Biochemist: A loop tyrosine, just past a pair of serines, marks the site on our target, UPF0102 protein HND50_14805 from Calditrichota bacterium.

The target sequence is MGNKTANQVLGKKGEQLAKKYLEQAGHNIIAENYRSGRSELDIISQKDSTVVVSEVKSFYSKPLGAAEFRVNKRKQQQIIKGVYGFLSENPKYEGQDVRLDVIVVDFSSYPANITHHQSAFYDDGDY

The starting minibinder is SSEEERENKRVAKRARQMMFKFVKENPEIKSAEEFKEIMKKEILKKFNPKEAKVAFKGLEDFVKQMKELGLLQ

Predicted starting complex, target first:
Amino acid sequence: MGNKTANQVLGKKGEQLAKKYLEQAGHNIIAENYRSGRSELDIISQKDSTVVVSEVKSFYSKPLGAAEFRVNKRKQQQIIKGVYGFLSENPKYEGQDVRLDVIVVDFSSYPANITHHQSAFYDDGDY
Amino acid sequence: SSEEERENKRVAKRARQMMFKFVKENPEIKSAEEFKEIMKKEILKKFNPKEAKVAFKGLEDFVKQMKELGLLQ
């Protein structure tokens, strides 16, 4: 009870809310917190023969001057590497389209506000 | 008016952000009653009277949210 920071609590709850959001939107959840090498993928789901990897961002106050859905280049590269690892380790999903999404969970309202940014970034190295 | 609604939303968001910052910085304060007493004083100190009315409306929902997260008791 006493060891988690408030930010760690928000992160965990945010992932739970994002999962429920995706389920209600018709996604089948494949994995949560999937680890491949040094990469960790927050939520992997499938909808309409598309594998969707969702990065979850939780906050109680927006960072000044930043788009809330933005994922920096280093993090994008880590996620993309993790996706390749996931597909290698789970060949039944090879050949399906892969989409990289961001889900923003804003706790500054109650209930928390969820915004889903589909196709937020791509494997092109620039963002 | 829609402008007043936008201003009230900004005030409510600012108040909730202040309250969460306090929770983050004072993890030893777990009592919802203690938190509310402190926060009523902080709201009156940091918000003008019109803004404070908006902030007070959000206090109980904030406490409920913090209890759900396990950050208040």
């Amino acid at each position: 009870m006493g060891n988690k920071t408030a930010n760690q609590v928000l992160g965990k709850k945010g992932e739970q809310l994002a999962k429920k959001y995706l389920e209600q939107a018709g996604h089948n959840i494949i994995a949560e917190n999937y680890r491949s090498g040094r990469s960790e993928l927050d939520i992997i789901s499938q909808k309409d023969s598309t594998v969707v990897v969702s990065e979850v961002k939780s906050f109680y106050s927006k960072p000044l001057g930043a788009a809330e859905f933005r994922v920096n280049k280093r993090k994008q590269q880590q996620i993309i590497k993790g996706v390749y690892g996931f597909l290698s380790e789970n060949p039944k999903y090879e050949g399906q389209d892969v989409r990289l999404d961001v889900i923003v969970v804003d706790f500054s309202s109650y209930p928390a506000n969820i915004t889903h940014h589909q196709s937020a970034f791509y494997d092109d190295g620039d963002y | 008016s829609s402008e007043e609604e936008r201003e009230n939303k900004r005030v409510a968001k600012r108040a909730r952000q202040m309250m969460f910052k306090f929770v983050k910085e004072n993890p030893e304060i777990k009592s919802a009653e203690e938190f509310k007493e402190i926060m009523k004083k902080e709201i009156l100190k940091k918000f003008n009277p019109k803004e404070a009315k908006v902030a007070f409306k959000g206090l109980e929902d904030f406490v409920k949210q913090m209890k759900e997260l396990g950050l208040l008791q």

How do they meet?

Structural biologist: Every structure and outcome here is computed, with nothing measured. From binder helix 1, R16 hydrogen-bonds to target Y60 and S108, while F20 lies against A6, L10 and Y60. From helix 3, D61, K64, Q65 and E68 surround that tyrosine, target Y110. Binder L69 and L71 touch target V9. Each trial modifies the baseline, the best design so far.

Biochemist: What does F20W+L69I do?

Structural biologist: Predicted affinity is about unchanged, so the baseline stays. The binder shifts: W20 loses target A6, and I69 trades target V9 for F107.

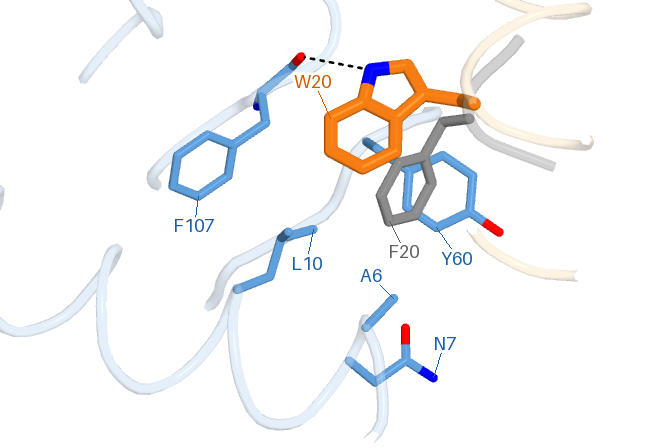
Binder F20W near target L10 and Y60, with the old side chain gray, the new one orange and target residues blue. Dashes in these pictures mark polar contacts in a single prediction; the discussion ignores those that don't recur across predictions.

Biochemist: And F20W+K21D?

Structural biologist: This is predicted to bind more tightly and becomes the baseline. W20 now hydrogen-bonds to the target's F107 backbone, plausibly through the ring NH that phenylalanine lacks, and D21 grazes target Y60. Tryptophan brings no gain alongside L69I, so the accompanying substitution seems to matter.

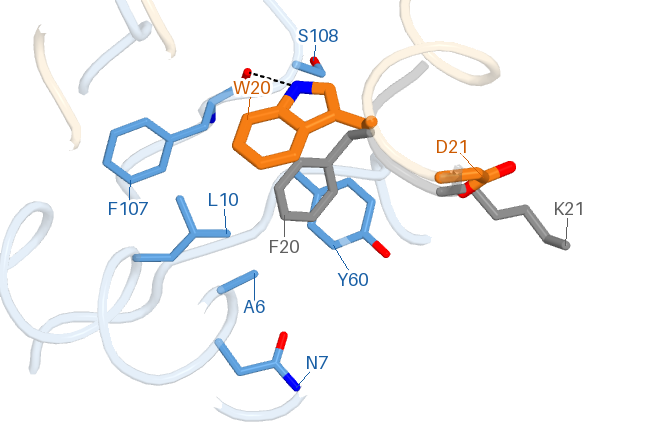
Binder F20W+K21D near target L10, Y60 and F107.

Biochemist: What about W20R+D61N?

Structural biologist: Predicted affinity falls sharply, and the binder cannot be placed reliably. Arginine probably suits the greasy surface of target L10 and Y60 poorly, though changing D61 beside target Y110 may contribute.

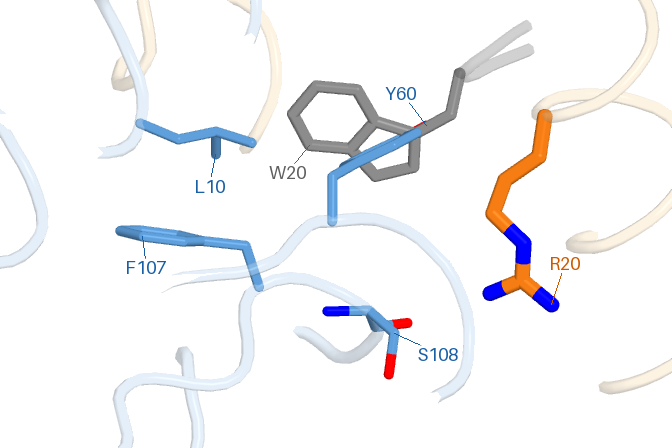
Binder W20R near target L10, Y60 and F107.

Biochemist: How does R16Q+Q17D fare?

Structural biologist: It is a poorer predicted binder. Q16 keeps the backbone bond to target S108 but leaves S109, while D17 loses glutamine's bond to target S61. W20's backbone bond also disappears, so thinner hydrogen bonding may be responsible.

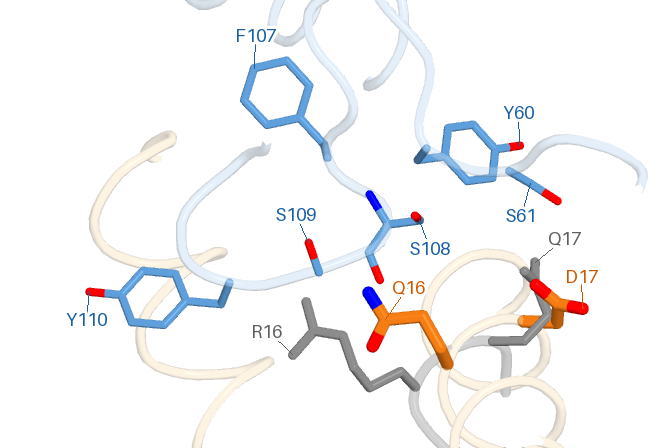
Binder R16Q+Q17D near target S61, S108 and S109.

Biochemist: And R16F+K36T?

Structural biologist: Predicted affinity rises, and both substitutions carry forward. F16 gives up arginine's hydrogen bond but lies along target S108, S109 and Y110. That aromatic packing is the likelier cause, since position 36, in helix 2, has no lasting target contact, but neither change is tested alone.

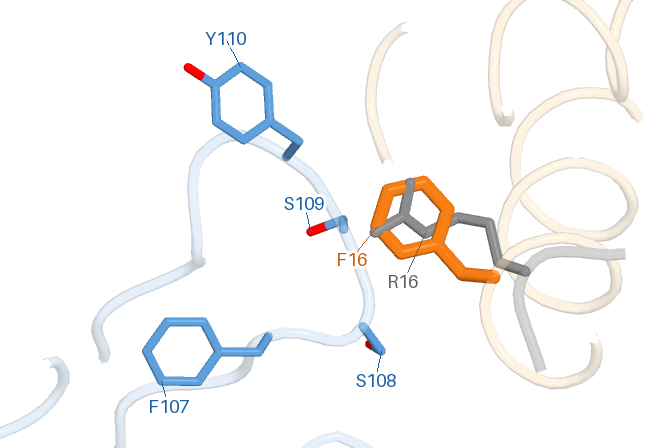
Binder R16F near target S108, S109 and Y110.

Biochemist: What happens with K13Y+F16P?

Structural biologist: It is predicted to bind far more weakly. Y13, in helix 1, bonds to the target's K62 backbone, but P16 only brushes target S108. Proline removes the aromatic surface and, lacking a backbone NH, may distort the helix.

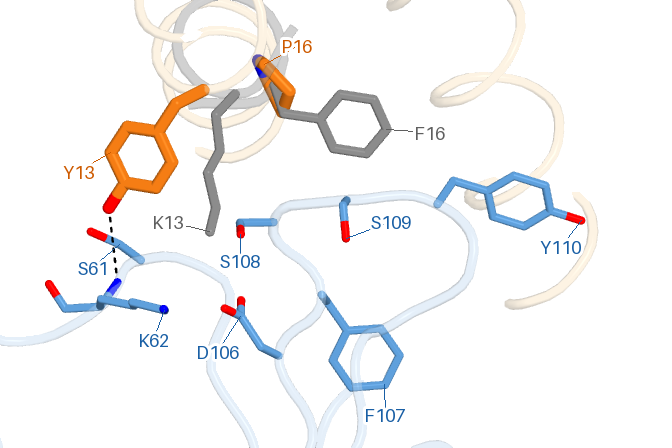
Binder K13Y+F16P near target K62, S108 and Y110.

Biochemist: And K13Y+L69F?

Structural biologist: Predicted affinity holds about level, leaving the baseline in place. Y13 again bonds to target K62, and F69 reaches target F107, but Q65 lets go of that residue. Gains and losses may cancel.

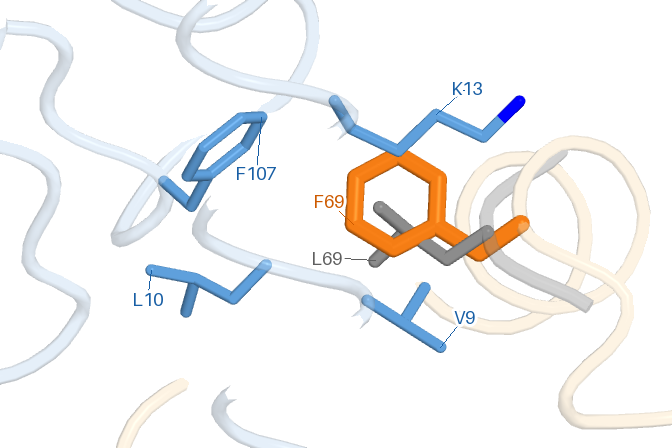
Binder L69F near target V9, K13 and F107.

Biochemist: What comes of Q17K+Q65E?

Structural biologist: It is a comparable predicted binder and is not kept. K17 rests against target S61. E65 stays on target Y110 without glutamine's bond to the F107 backbone, suggesting that bond is dispensable.

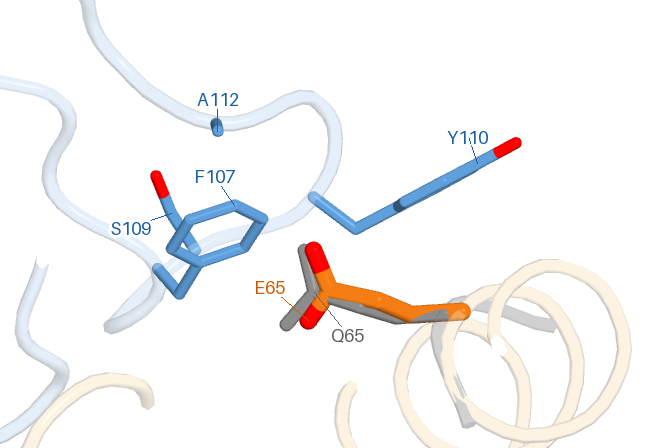
Binder Q65E near target F107 and Y110.

Biochemist: How about F16K+E68R?

Structural biologist: Predicted affinity is much lower. K16 loses the ring's packing, and R68 loses glutamate's hydrogen bond to target Y110. The binder shifts, and its D61 and K64 leave that tyrosine too, so the cluster around it seems to unravel.

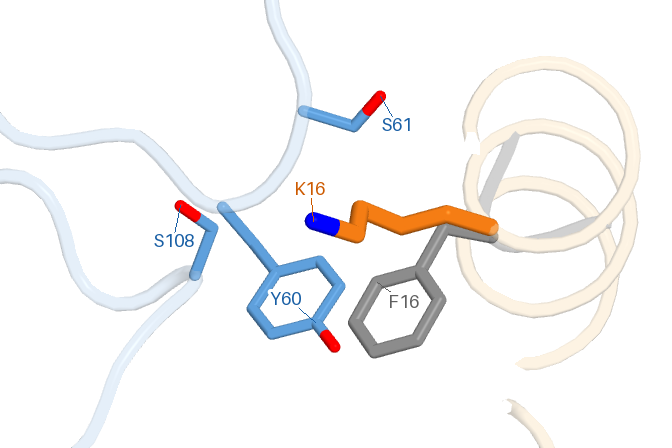
Binder F16K near target Y60 and S108, with the old binder laid onto the new pose.

Biochemist: And D61Y+L71W?

Structural biologist: That is a far poorer predicted binder. Y61 still meets target Y110, and W71, in a loop, spreads from target V9 onto K4, T5 and A6. Q65 loses its backbone bond, but the contacts don't explain so large a drop.

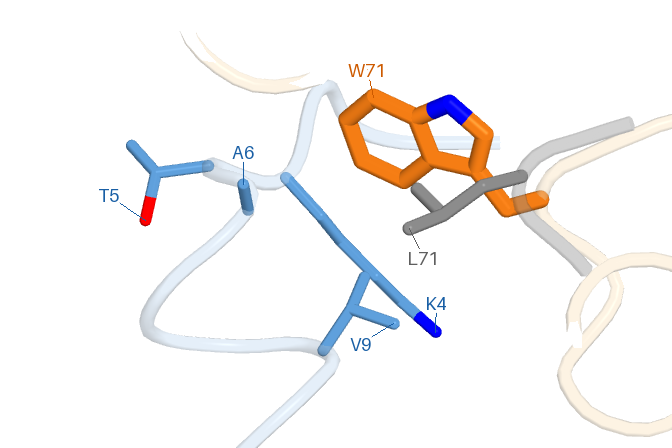
Binder L71W near target K4, T5, A6 and V9.

Biochemist: What does K24Y+L71V give?

Structural biologist: Predicted affinity falls. Y24, in helix 1, gains target A6 and N7 but loses lysine's hydrogen bond to Y60. The smaller V71 keeps target V9, while Q65 leaves target F107. Either substitution could be responsible.

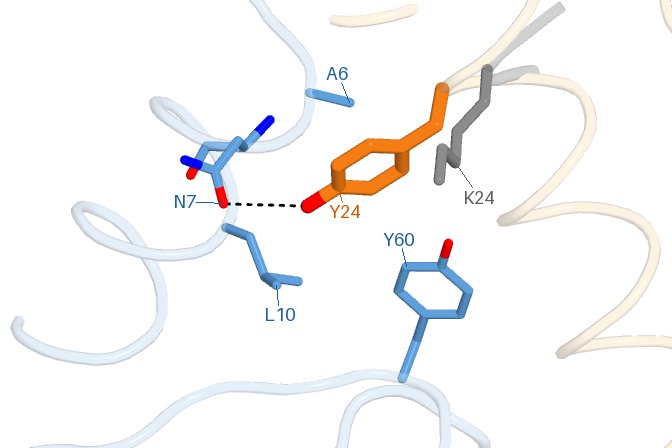
Binder K24Y near target A6, N7 and Y60.

Biochemist: And F16R+W20F?

Structural biologist: Restoring these starting residues is predicted to make it bind more weakly. R16 bonds to target Y60 and S108 but misses Y110, and F20 loses target F107. The regained polar contacts apparently cannot replace what F16 and W20 supply together.

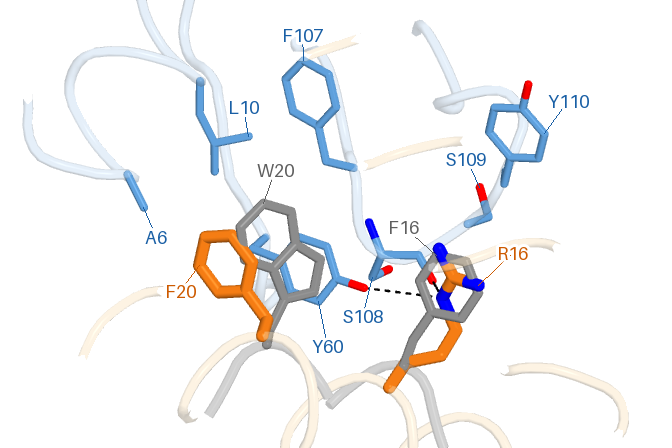
Binder F16R+W20F near target Y60, F107 and Y110.

Biochemist: How does F16M+L71M compare?

Structural biologist: Its predicted affinity is lower. M71 adds target A6, while M16 keeps target S108 and S109 but loses Y110. A flexible chain may cover this loop less well than a flat ring.

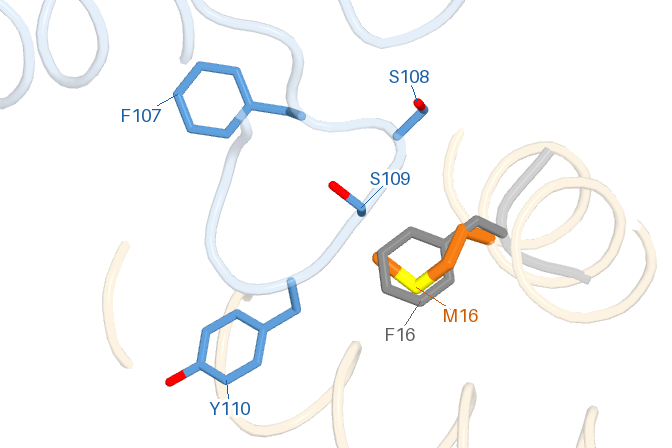
Binder F16M near target S108, S109 and Y110.

Biochemist: What about K13L+L69Y?

Structural biologist: Predicted affinity hardly moves, so neither is adopted. L13 only skims target S108. Y69 reaches target F107 as Q65 withdraws from it, the same exchange seen with phenylalanine.

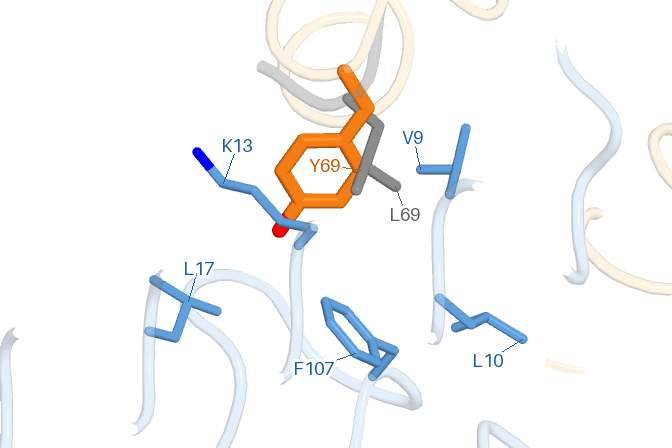
Binder L69Y near target V9, K13 and F107.

Biochemist: And Q65M+L69F?

Structural biologist: This is predicted to bind far more tightly and becomes the baseline. F69 spans target V9, K13 and F107, M65 lies against target Y110, and binder Q17 and D21 gain hydrogen bonds to target Y60. An aromatic residue at 69 displaces Q65 from target F107 in earlier trials, so methionine, which needs no hydrogen-bond partner, may be the better neighbour. Q65M is never tested alone, however.

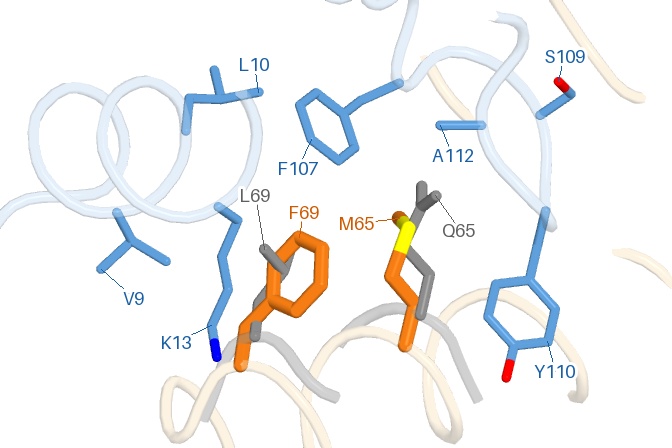
Binder Q65M+L69F near target V9, K13, F107 and Y110.

Biochemist: What does R14E+E28Q do?

Structural biologist: Predicted affinity is essentially the same, and the baseline stands. Neither position, in helix 1 and a loop respectively, holds a target contact before or after.

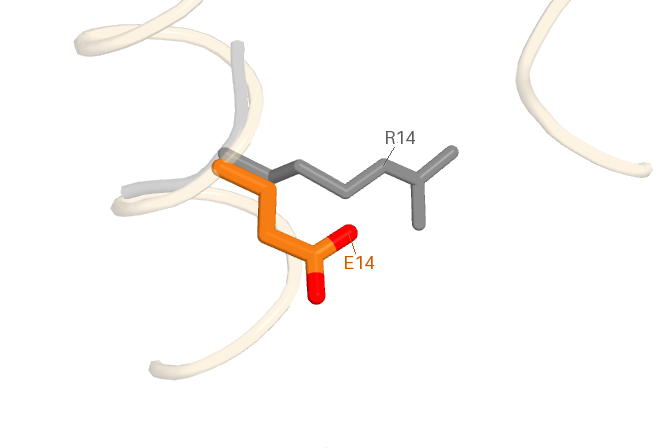
Binder R14E, with no target residue close enough to draw.

Biochemist: And A12K+K13F?

Structural biologist: Predicted affinity falls steeply. In helix 1, K12 loses alanine's faint touch on target S108, while F13 meets that serine as lysine does. These small contact changes leave the drop unexplained.

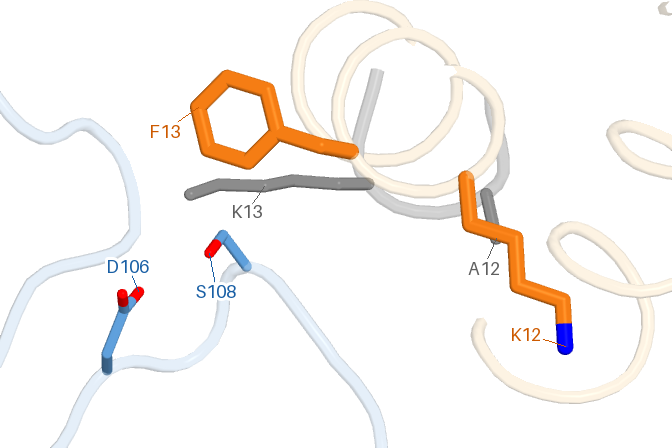
Binder A12K+K13F near target D106 and S108.

Biochemist: Which design comes out best?

Structural biologist: The one carrying R16F+F20W+K21D+K36T+Q65M+L69F, a far better predicted binder than the start, with a confidently modelled interface.

Its sequence is SSEEERENKRVAKRAFQMMWDFVKENPEIKSAEEFTEIMKKEILKKFNPKEAKVAFKGLEDFVKMMKEFGLLQ

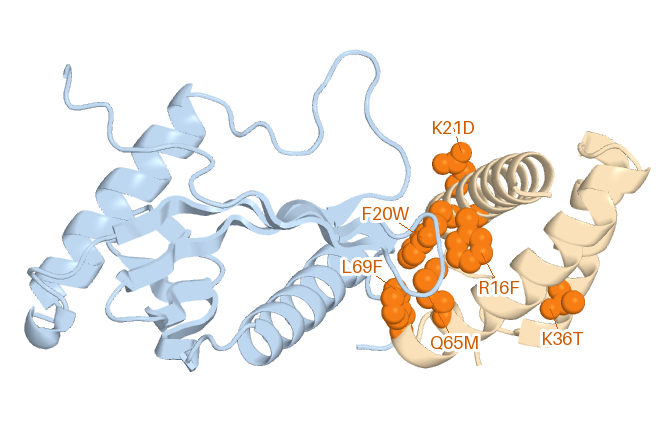
The final complex, with the target pale blue, the binder pale orange and side chains that differ from the start as orange spheres.

Biochemist: So what does this target want from a binder?

Structural biologist: The predictions favor aromatic packing edged with hydrogen bonds. On binder helix 1, that means phenylalanine at 16 along target S108 to Y110, and tryptophan at 20 against target L10 and Y60, bonding to the F107 backbone. Polar Q17 and D21 engage target Y60. On helix 3, they favor methionine at 65 together with phenylalanine at 69, covering target Y110, V9 and F107, with binder E68 bonding to Y110.

They disfavor proline or flexible chains in place of F16, and the pairs that put arginine at 20 or 68. Extra bulk is no sure gain either: D61Y+L71W and A12K+K13F both lower predicted affinity greatly. Because the substitutions come in pairs, each single-position preference remains an inference.